An aspartate on a helix of nicotinamide-nucleotide amidohydrolase PncC offers its charged side chain to a 66-residue minibinder. Beside it lie a valine and an isoleucine, with a proline-containing loop nearby. Every verdict on binding here comes from a computed rating of a modelled interface, so neither structures nor outcomes are measured.

Target: MELHQEIKTLAAQLGVILTDKRLWITTAESCTGGGVSYALTDTPGSSAYLGRAFVTYSNEAKHELLNVADTTLEQFGAVSEQTVKEMAFGAASAAKADIAIAISGIAGPGGAMPNKPVGFVWFCIQIANEQFTFKQIFKGDRAQVRMQAIEFALKSTIDKIKL

Starting binder: QSPRERKIAQLKAALELLKKKGGGLAEFIEAMIEDIESEDYDDDDFDDESFSTFIKAVLNYVYEDN

Co-folded model of the target and the binder:
């Protein structure tokens, strides 16, 4: 599928920008399982901009590794704007990174909740002191949702870093 | 022209465009050229597909960003 090639292309494009600007990036991934960090490290020279990445697949991991508040997880759930904002902040702090990509969502086939269907994914792109959040509902099976989320995160980061 | 020689030529052309700007990418490409020119370099160390993806991203960056 062309989506795998698009992800590879976007990761290389982001990597070139990060290399030239001497910026560090990290990730806080839940439903994508490390797919963003895998794509970023697939580009030659990625050790110049990625030193740490986080896969926080449980609420306990989000709290312990990234300092996501238990009250945030209780009140808004793991798939929420509030949670991805705290994930991005925690990851950027822990990794000493200039940029953090946080992703939390419902890849399926199960896990849907009221107003949070399968394919529902929240993102936070943190660049320095600013956070940009996005909400998407992707179609397809579990693998397709995860790949679209990875592609969206890379593209959104490129778009925001160019501002 | 060998694959090695093509890669070096493409990197040097990109480097000329980047040296006008300065920055970390120029430094990285200089290091890459040195690695490819070394006696220890093997064409299998940097596959053609990965190199093509990288160089296209570099050129896109140079021309799109000015």
């Amino acid at each position: 599928m062309e989506l795998h090639q698009e992800i590879k292309t976007l990761a290389a494009q982001l990597g070139v920008i990060l290399t030239d600007k001497r910026l560090w990036i990290t990730t806080a991934e839940s439903c994508t399982g490390g797919g963003v960090s895998y794509a970023l490290t697939d580009t030659p020279g990625s050790s110049a901009y990625l030193g740490r990445a986080f896969v926080t697949y449980s609420n306990e991991a989000k709290h312990e590794l990234l300092n996501v508040a238990d009250t945030t997880l209780e009140q808004f759930g793991a798939v929420s704007e509030q949670t991805v904002k705290e994930m991005a902040f925690g990851a950027a702090s822990a990794a000493k990174a200039d940029i953090a990509i946080a992703i939390s969502g419902i890849a399926g086939p199960g896990g849907a909740m009221p107003n949070k269907p399968v394919g529902f994914v929240w993102f936070c792109i943190q660049i320095a002191n600013e956070q940009f959040t996005f909400k998407q509902i992707f179609k397809g099976d579990r693998a397709q949702v995860r790949m679209q989320a990875i592609e969206f995160a890379l593209k959104s980061t490129i778009d925001k870093i160019k501002l | 022209q060998s694959p090695r020689e093509r890669k070096i030529a493409q990197l040097k052309a990109a480097l000329e465009l980047l040296k006008k700007k300065g920055g970390g990418l120029a430094e990285f490409i200089e290091a890459m050229i040195e690695d490819i020119e070394s006696e220890d370099y093997d064409d299998d160390d940097f596959d053609d597909e990965s190199f093509s993806t990288f160089i296209k991203a570099v050129l896109n960056y140079v021309y799109e960003d000015n």

Binder helices 2 and 3 supply most of the starting contacts. Each mutant swaps residues in the parent, the best binder so far.

## Mutant 1

Problem: F54, on helix 3, only grazes target V16. What does F54->Y do?

Solution: Predicted affinity rises, and this mutant becomes the parent. Y54 lies against target V16, T43 and P44. Binder F28 also reaches target P44, and binder T53 hydrogen-bonds to target Q5. The hydroxyl lengthens the side chain, which probably helps it span the target's helix and loop.

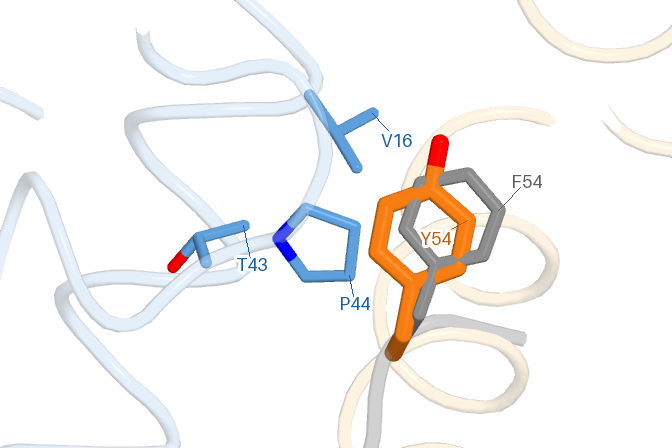
F54->Y beside target V16, T43 and P44, with the old side chain gray, the new one orange and target residues blue. Only one of the repeated predictions is pictured each time, with dashes for its possible hydrogen bonds; the text goes by what most predictions agree on, which may be fewer bonds.

## Mutant 2

Problem: M32, on helix 2, brushes target P44. How does M32->Q fare?

Solution: It ranks worse. Q32 still brushes that proline, but binder F28 and Y54 lose it, and T53 loses its bond to target Q5. Methionine may support the neighbouring rings better than a polar amide can.

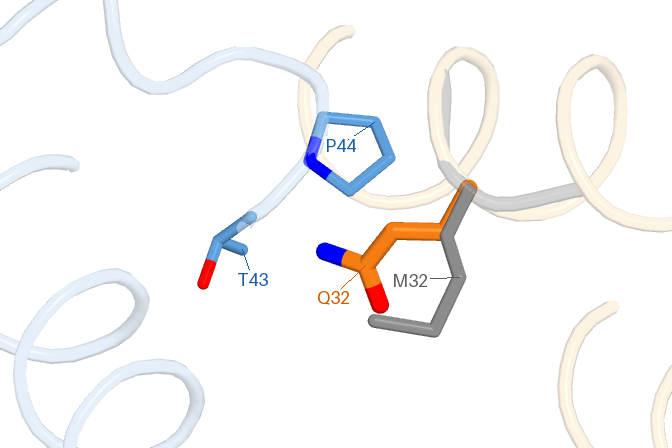
M32->Q near target T43 and P44, with the old binder laid onto the new pose.

## Mutant 3

Problem: F28, on helix 2, rests on target T19, P44 and G45, while loop residue E64 pairs with target K162. What follows from F28->L/E64->K?

Solution: Predicted binding is weaker. L28 misses target P44, although binder M32 now meets it. K64 finds no lasting partner, and Y54 leaves target V16. The smaller side chain, the reversed charge or both could be responsible.

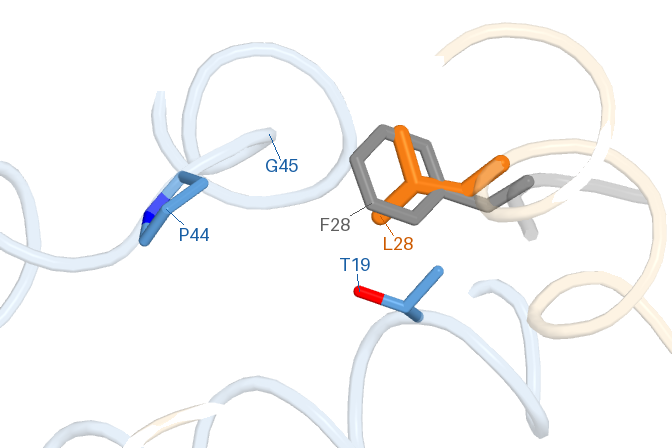
F28->L with target T19, P44 and G45.

## Mutant 4

Problem: I29, on helix 2, has no stable contact with the target. Does I29->V matter?

Solution: Predicted affinity holds level, so the parent stays. V29 also sits off the interface. Binder K21 gains a salt bridge to target D20 and binder A57 meets target V16, without evident benefit.

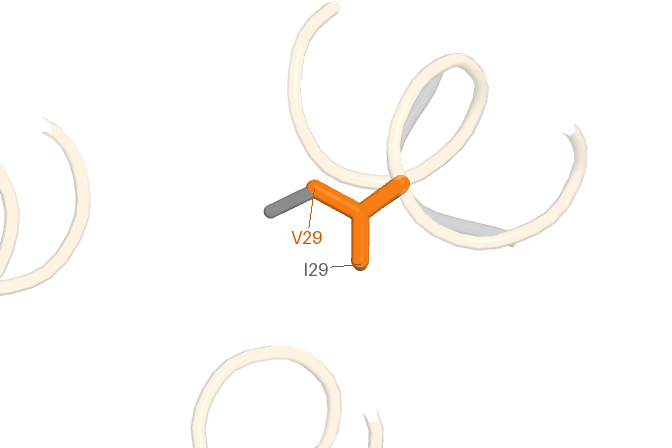
I29->V, with no target residue close enough to draw.

## Mutant 5

Problem: S50, on helix 3, makes no lasting target contact. What comes of S50->A?

Solution: The ranking is about the same. Alanine suits helices but finds no partner here. The bridge from binder K21 to target D20 appears again, still with no clear gain.

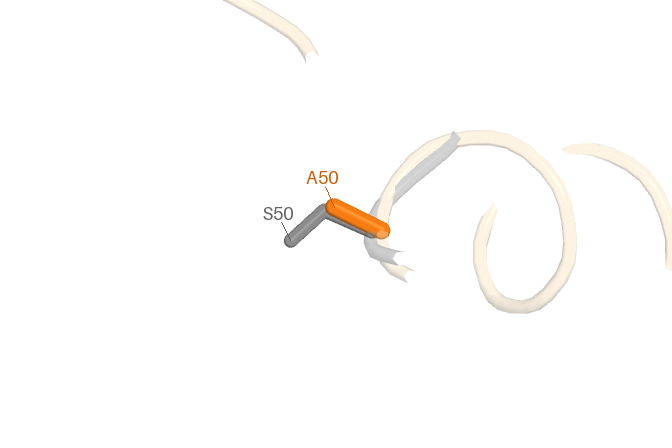
S50->A, with no target residue in drawing range.

## Mutant 6

Problem: On helix 3, K56 lacks a target partner and N60 skims target Q13. What about K56->A/N60->L?

Solution: Predicted binding is essentially unchanged. A56 stays clear, while L60 settles against target Q13. That modest contact seems too little to count.

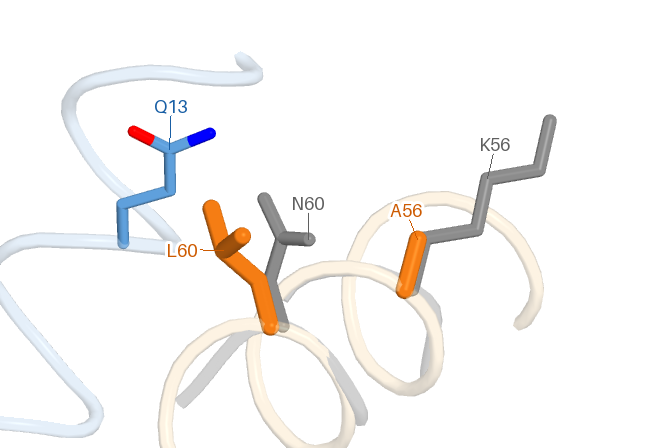
N60->L and K56->A, with target Q13.

## Mutant 7

Problem: Neither K56 nor loop residue D65 holds on to the target. How does K56->A/D65->N compare?

Solution: It is on a par with the parent. Neither replacement engages the target, which suggests that these two charges contribute little.

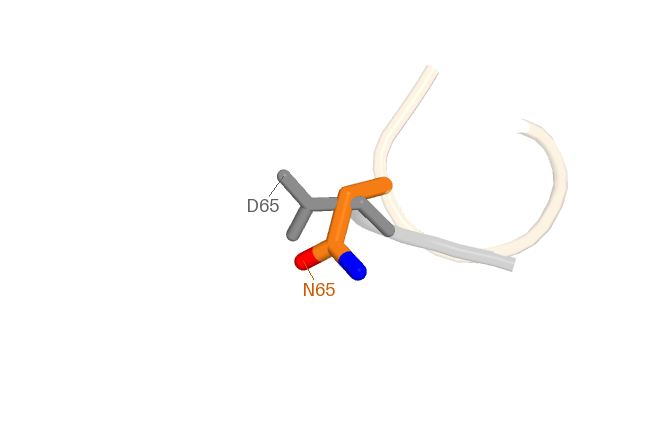
D65->N, with no target residue near enough to show.

## Mutant 8

Problem: R4, on helix 1, and D35, on helix 2, lie outside the interface. What is the effect of R4->K/D35->E?

Solution: Predicted affinity hardly moves. Both swaps keep their charge and form no target contact. Y54 loses target V16, a shift that these distant swaps do not readily explain.

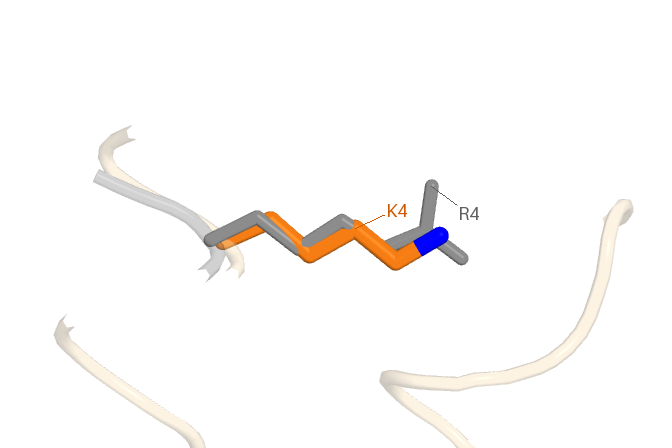
R4->K, with no target residue close enough to draw.

## Mutant 9

Problem: E27, on helix 2, forms a salt bridge with target R22, and Y54 lies on target V16, T43 and P44. What happens with E27->P/Y54->E?

Solution: Predicted affinity falls sharply, and the binder cannot be placed reliably. Proline removes a charge and can disturb a helix, while glutamate puts a charge where a ring met largely nonpolar surface. Either could account for the result.

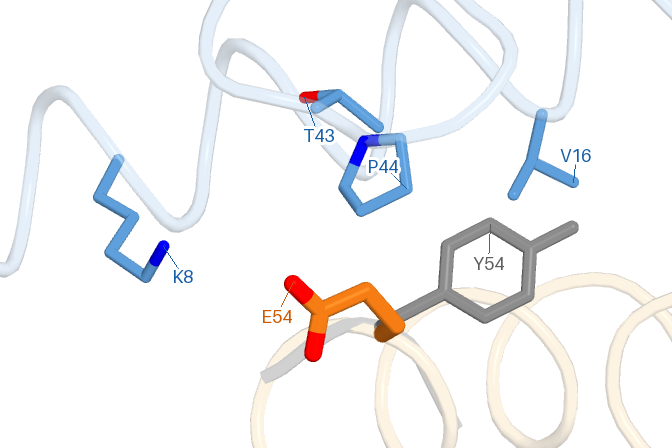
Y54->E with target K8, V16, T43 and P44.

## Mutant 10

Problem: L25, on helix 2, touches target V16, T19 and D20, and Y61, on helix 3, touches target V16, I17 and D20. Both hydrogen-bond to that aspartate, L25 through its backbone. Where does L25->N/Y61->F land?

Solution: It is inferior by the score. N25 bonds to the backbone of target V16 and still touches V16 and T19, while F61 keeps only target V16 and D20. Positions 24, 25 and 61 all lose their hydrogen bonds to target D20, and F28 slips off target T19. Losing that network is a likely cause, though the two swaps cannot be separated.

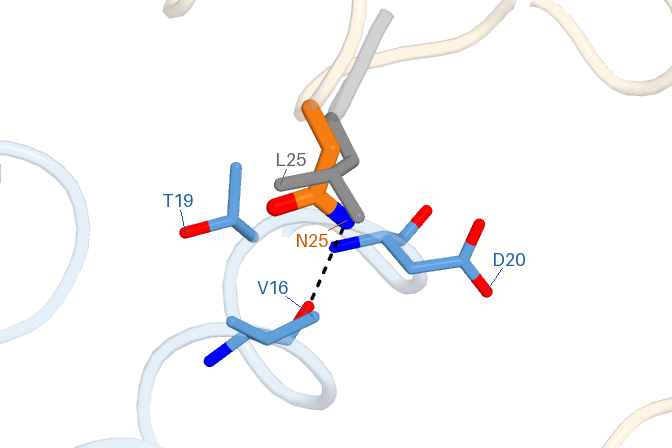
L25->N with target V16, T19 and D20.

## Mutant 11

Problem: V62, on helix 3, has no persistent target contact. Does V62->I change anything?

Solution: The mutant ranks level with the parent. The extra carbon apparently has no target surface within reach.

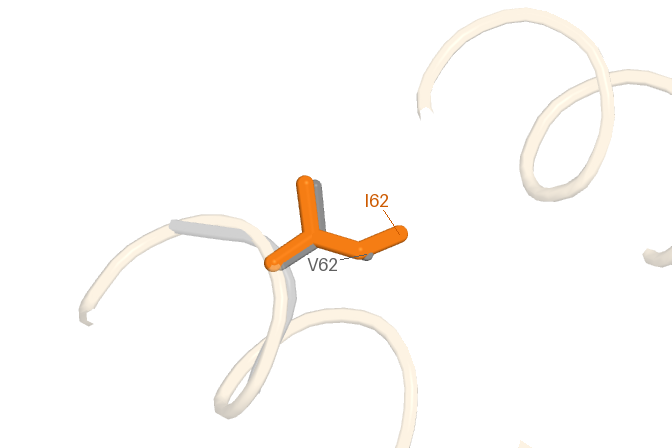
V62->I, with no target residue in drawing range.

## Mutant 12

Problem: G24, on helix 2, uses its backbone to hydrogen-bond with both the backbone and side chain of target D20. What does G24->S bring?

Solution: Predicted affinity decreases. S24 keeps the side-chain bond, touches target D20 and R22, and hydrogen-bonds to R22. However, the backbone-to-backbone bond disappears, and F28 loses target P44. Glycine probably permits a close approach that the added contacts cannot replace.

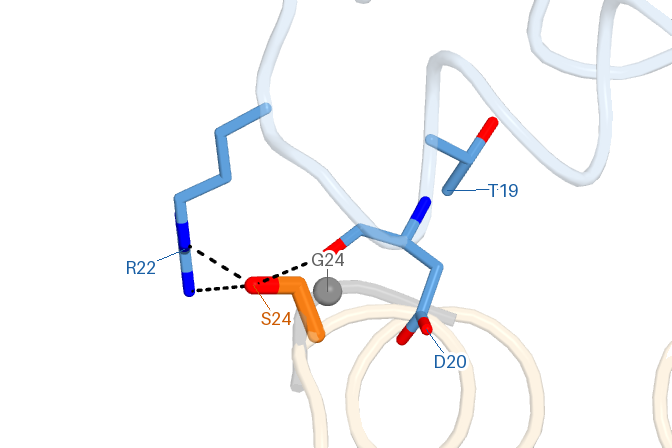
G24->S with target T19, D20 and R22.

## Mutant 13

Problem: Y54 covers target V16, T43 and P44, while Y61 meets target V16 and I17 and bonds to D20. How does Y54->R/Y61->W rank?

Solution: It ranks far worse, with no trustworthy bound arrangement. Arginine brings charge to a largely nonpolar patch, and tryptophan is bulkier than tyrosine and lacks its hydroxyl. Either change, or both, may be at fault.

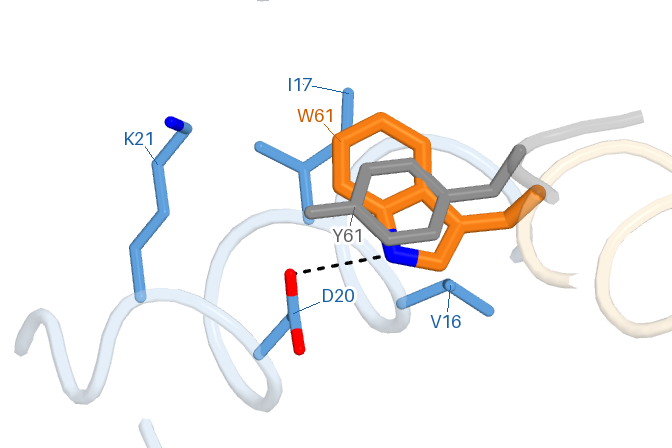
Y61->W with target V16, I17, D20 and K21.

## Mutant 14

Problem: E27 pairs with target R22, and N60 makes only glancing contact with target Q13. What results from E27->D/N60->W?

Solution: Predicted affinity increases, and both swaps pass into the new parent. D27 preserves the salt bridge, while W60 spreads across target Q13, I17 and I158. Its broad ring reaches two isoleucines that leucine missed in mutant 6. That is a plausible explanation, but the shorter acid at 27 may also contribute.

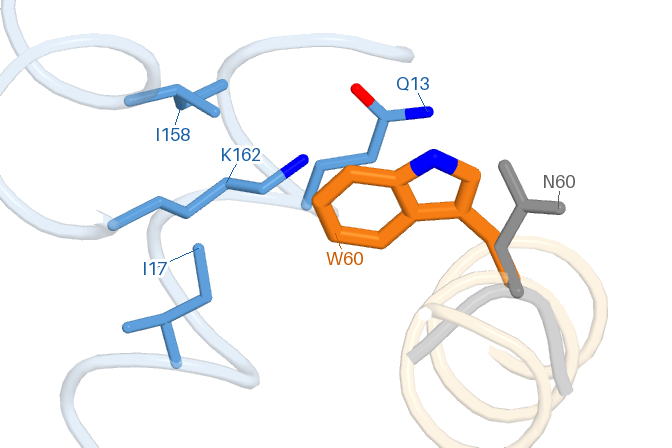
N60->W with target Q13, I17, I158 and K162.

## Mutant 15

Problem: Q1, at the binder's N-terminus, and D35 both sit clear of the target. What does Q1->S/D35->E do?

Solution: Predicted binding is much as before, and the parent is kept. Both replacements are polar and, like the originals, stay off the interface.

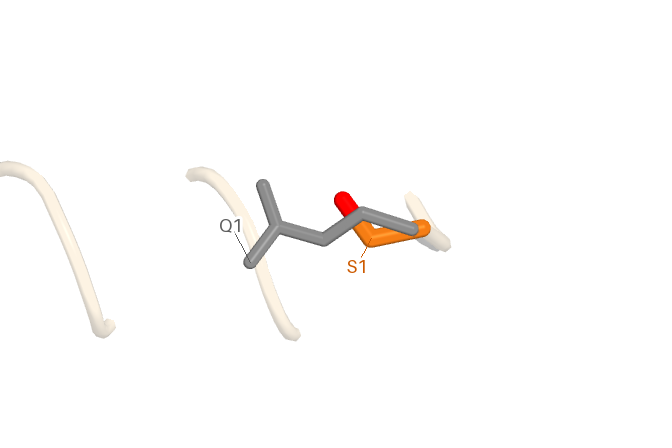
Q1->S, with no target residue near enough to show.

## Mutant 16

Problem: F51 and V62, both on helix 3, have no regular target partners. How does F51->Y/V62->I fare?

Solution: The score is about even. Neither new residue engages the target. Unlike at position 54, the added hydroxyl seems to have no target surface to reach.

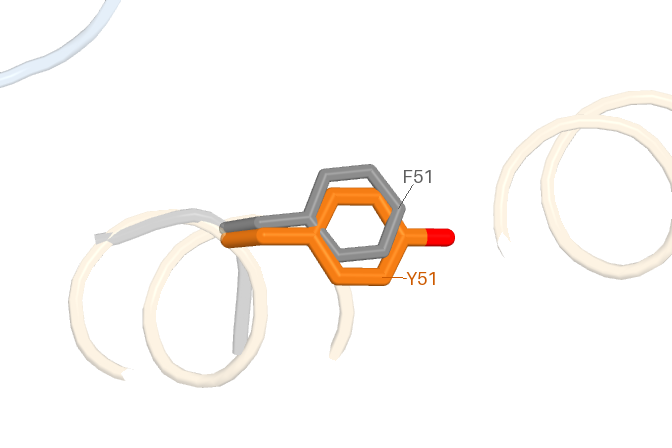
F51->Y, with no target residue close enough to draw.

## Mutant 17

Problem: W60 lies on target Q13, I17 and I158, and Y61 meets target V16 and I17 and bonds to D20. What follows from W60->L/Y61->H?

Solution: Predicted affinity falls. H61 retains the tyrosine's contacts, including the hydrogen bond, but L60 reaches only target Q13. G24 also loses its bond to the side chain of target D20. The uncovered isoleucines may explain the drop, although histidine could share the responsibility.

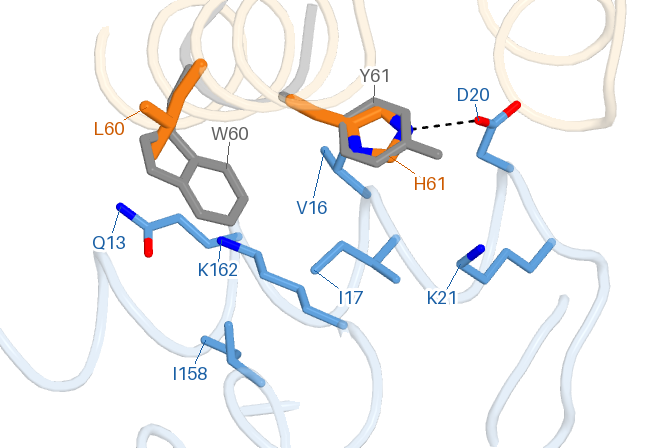
Y61->H and W60->L with target Q13, V16, I17, D20, K21, I158 and K162.

## The resulting design

The best design overall is mutant 14, which carries E27->D/F54->Y/N60->W. It ranks better than the start, and its interface is predicted with confidence.

Final binder: QSPRERKIAQLKAALELLKKKGGGLADFIEAMIEDIESEDYDDDDFDDESFSTYIKAVLWYVYEDN

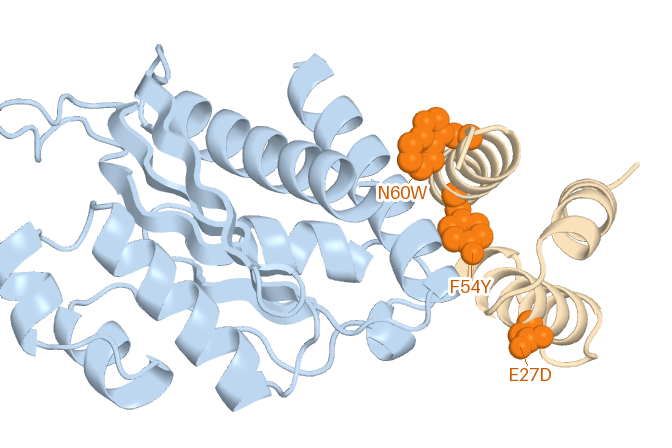
The final complex, with the target pale blue, the binder pale orange and side chains that differ from the start as orange spheres.

## What the target wants

The predictions favor a ring of hydrogen bonds around target D20, supplied by the backbones of binder G24 and L25 and the side chain of Y61. Glycine is preferred to serine at 24. An acid at 27 pairs with target R22.

Around that polar centre, they favor broad aromatic side chains. Binder F28 and Y54 cover the target's P44 loop, with F46 alongside, while W60 reaches target I17 and I158. Small A57 fits against target A12 and Q13, and methionine is preferred to glutamine at 32.

The predictions argue against charge at 54, proline at 27, smaller residues at 28 or 60, and replacing L25 or Y61, though each of these warnings comes from paired swaps. Mild changes away from the interface leave predicted affinity about where it was.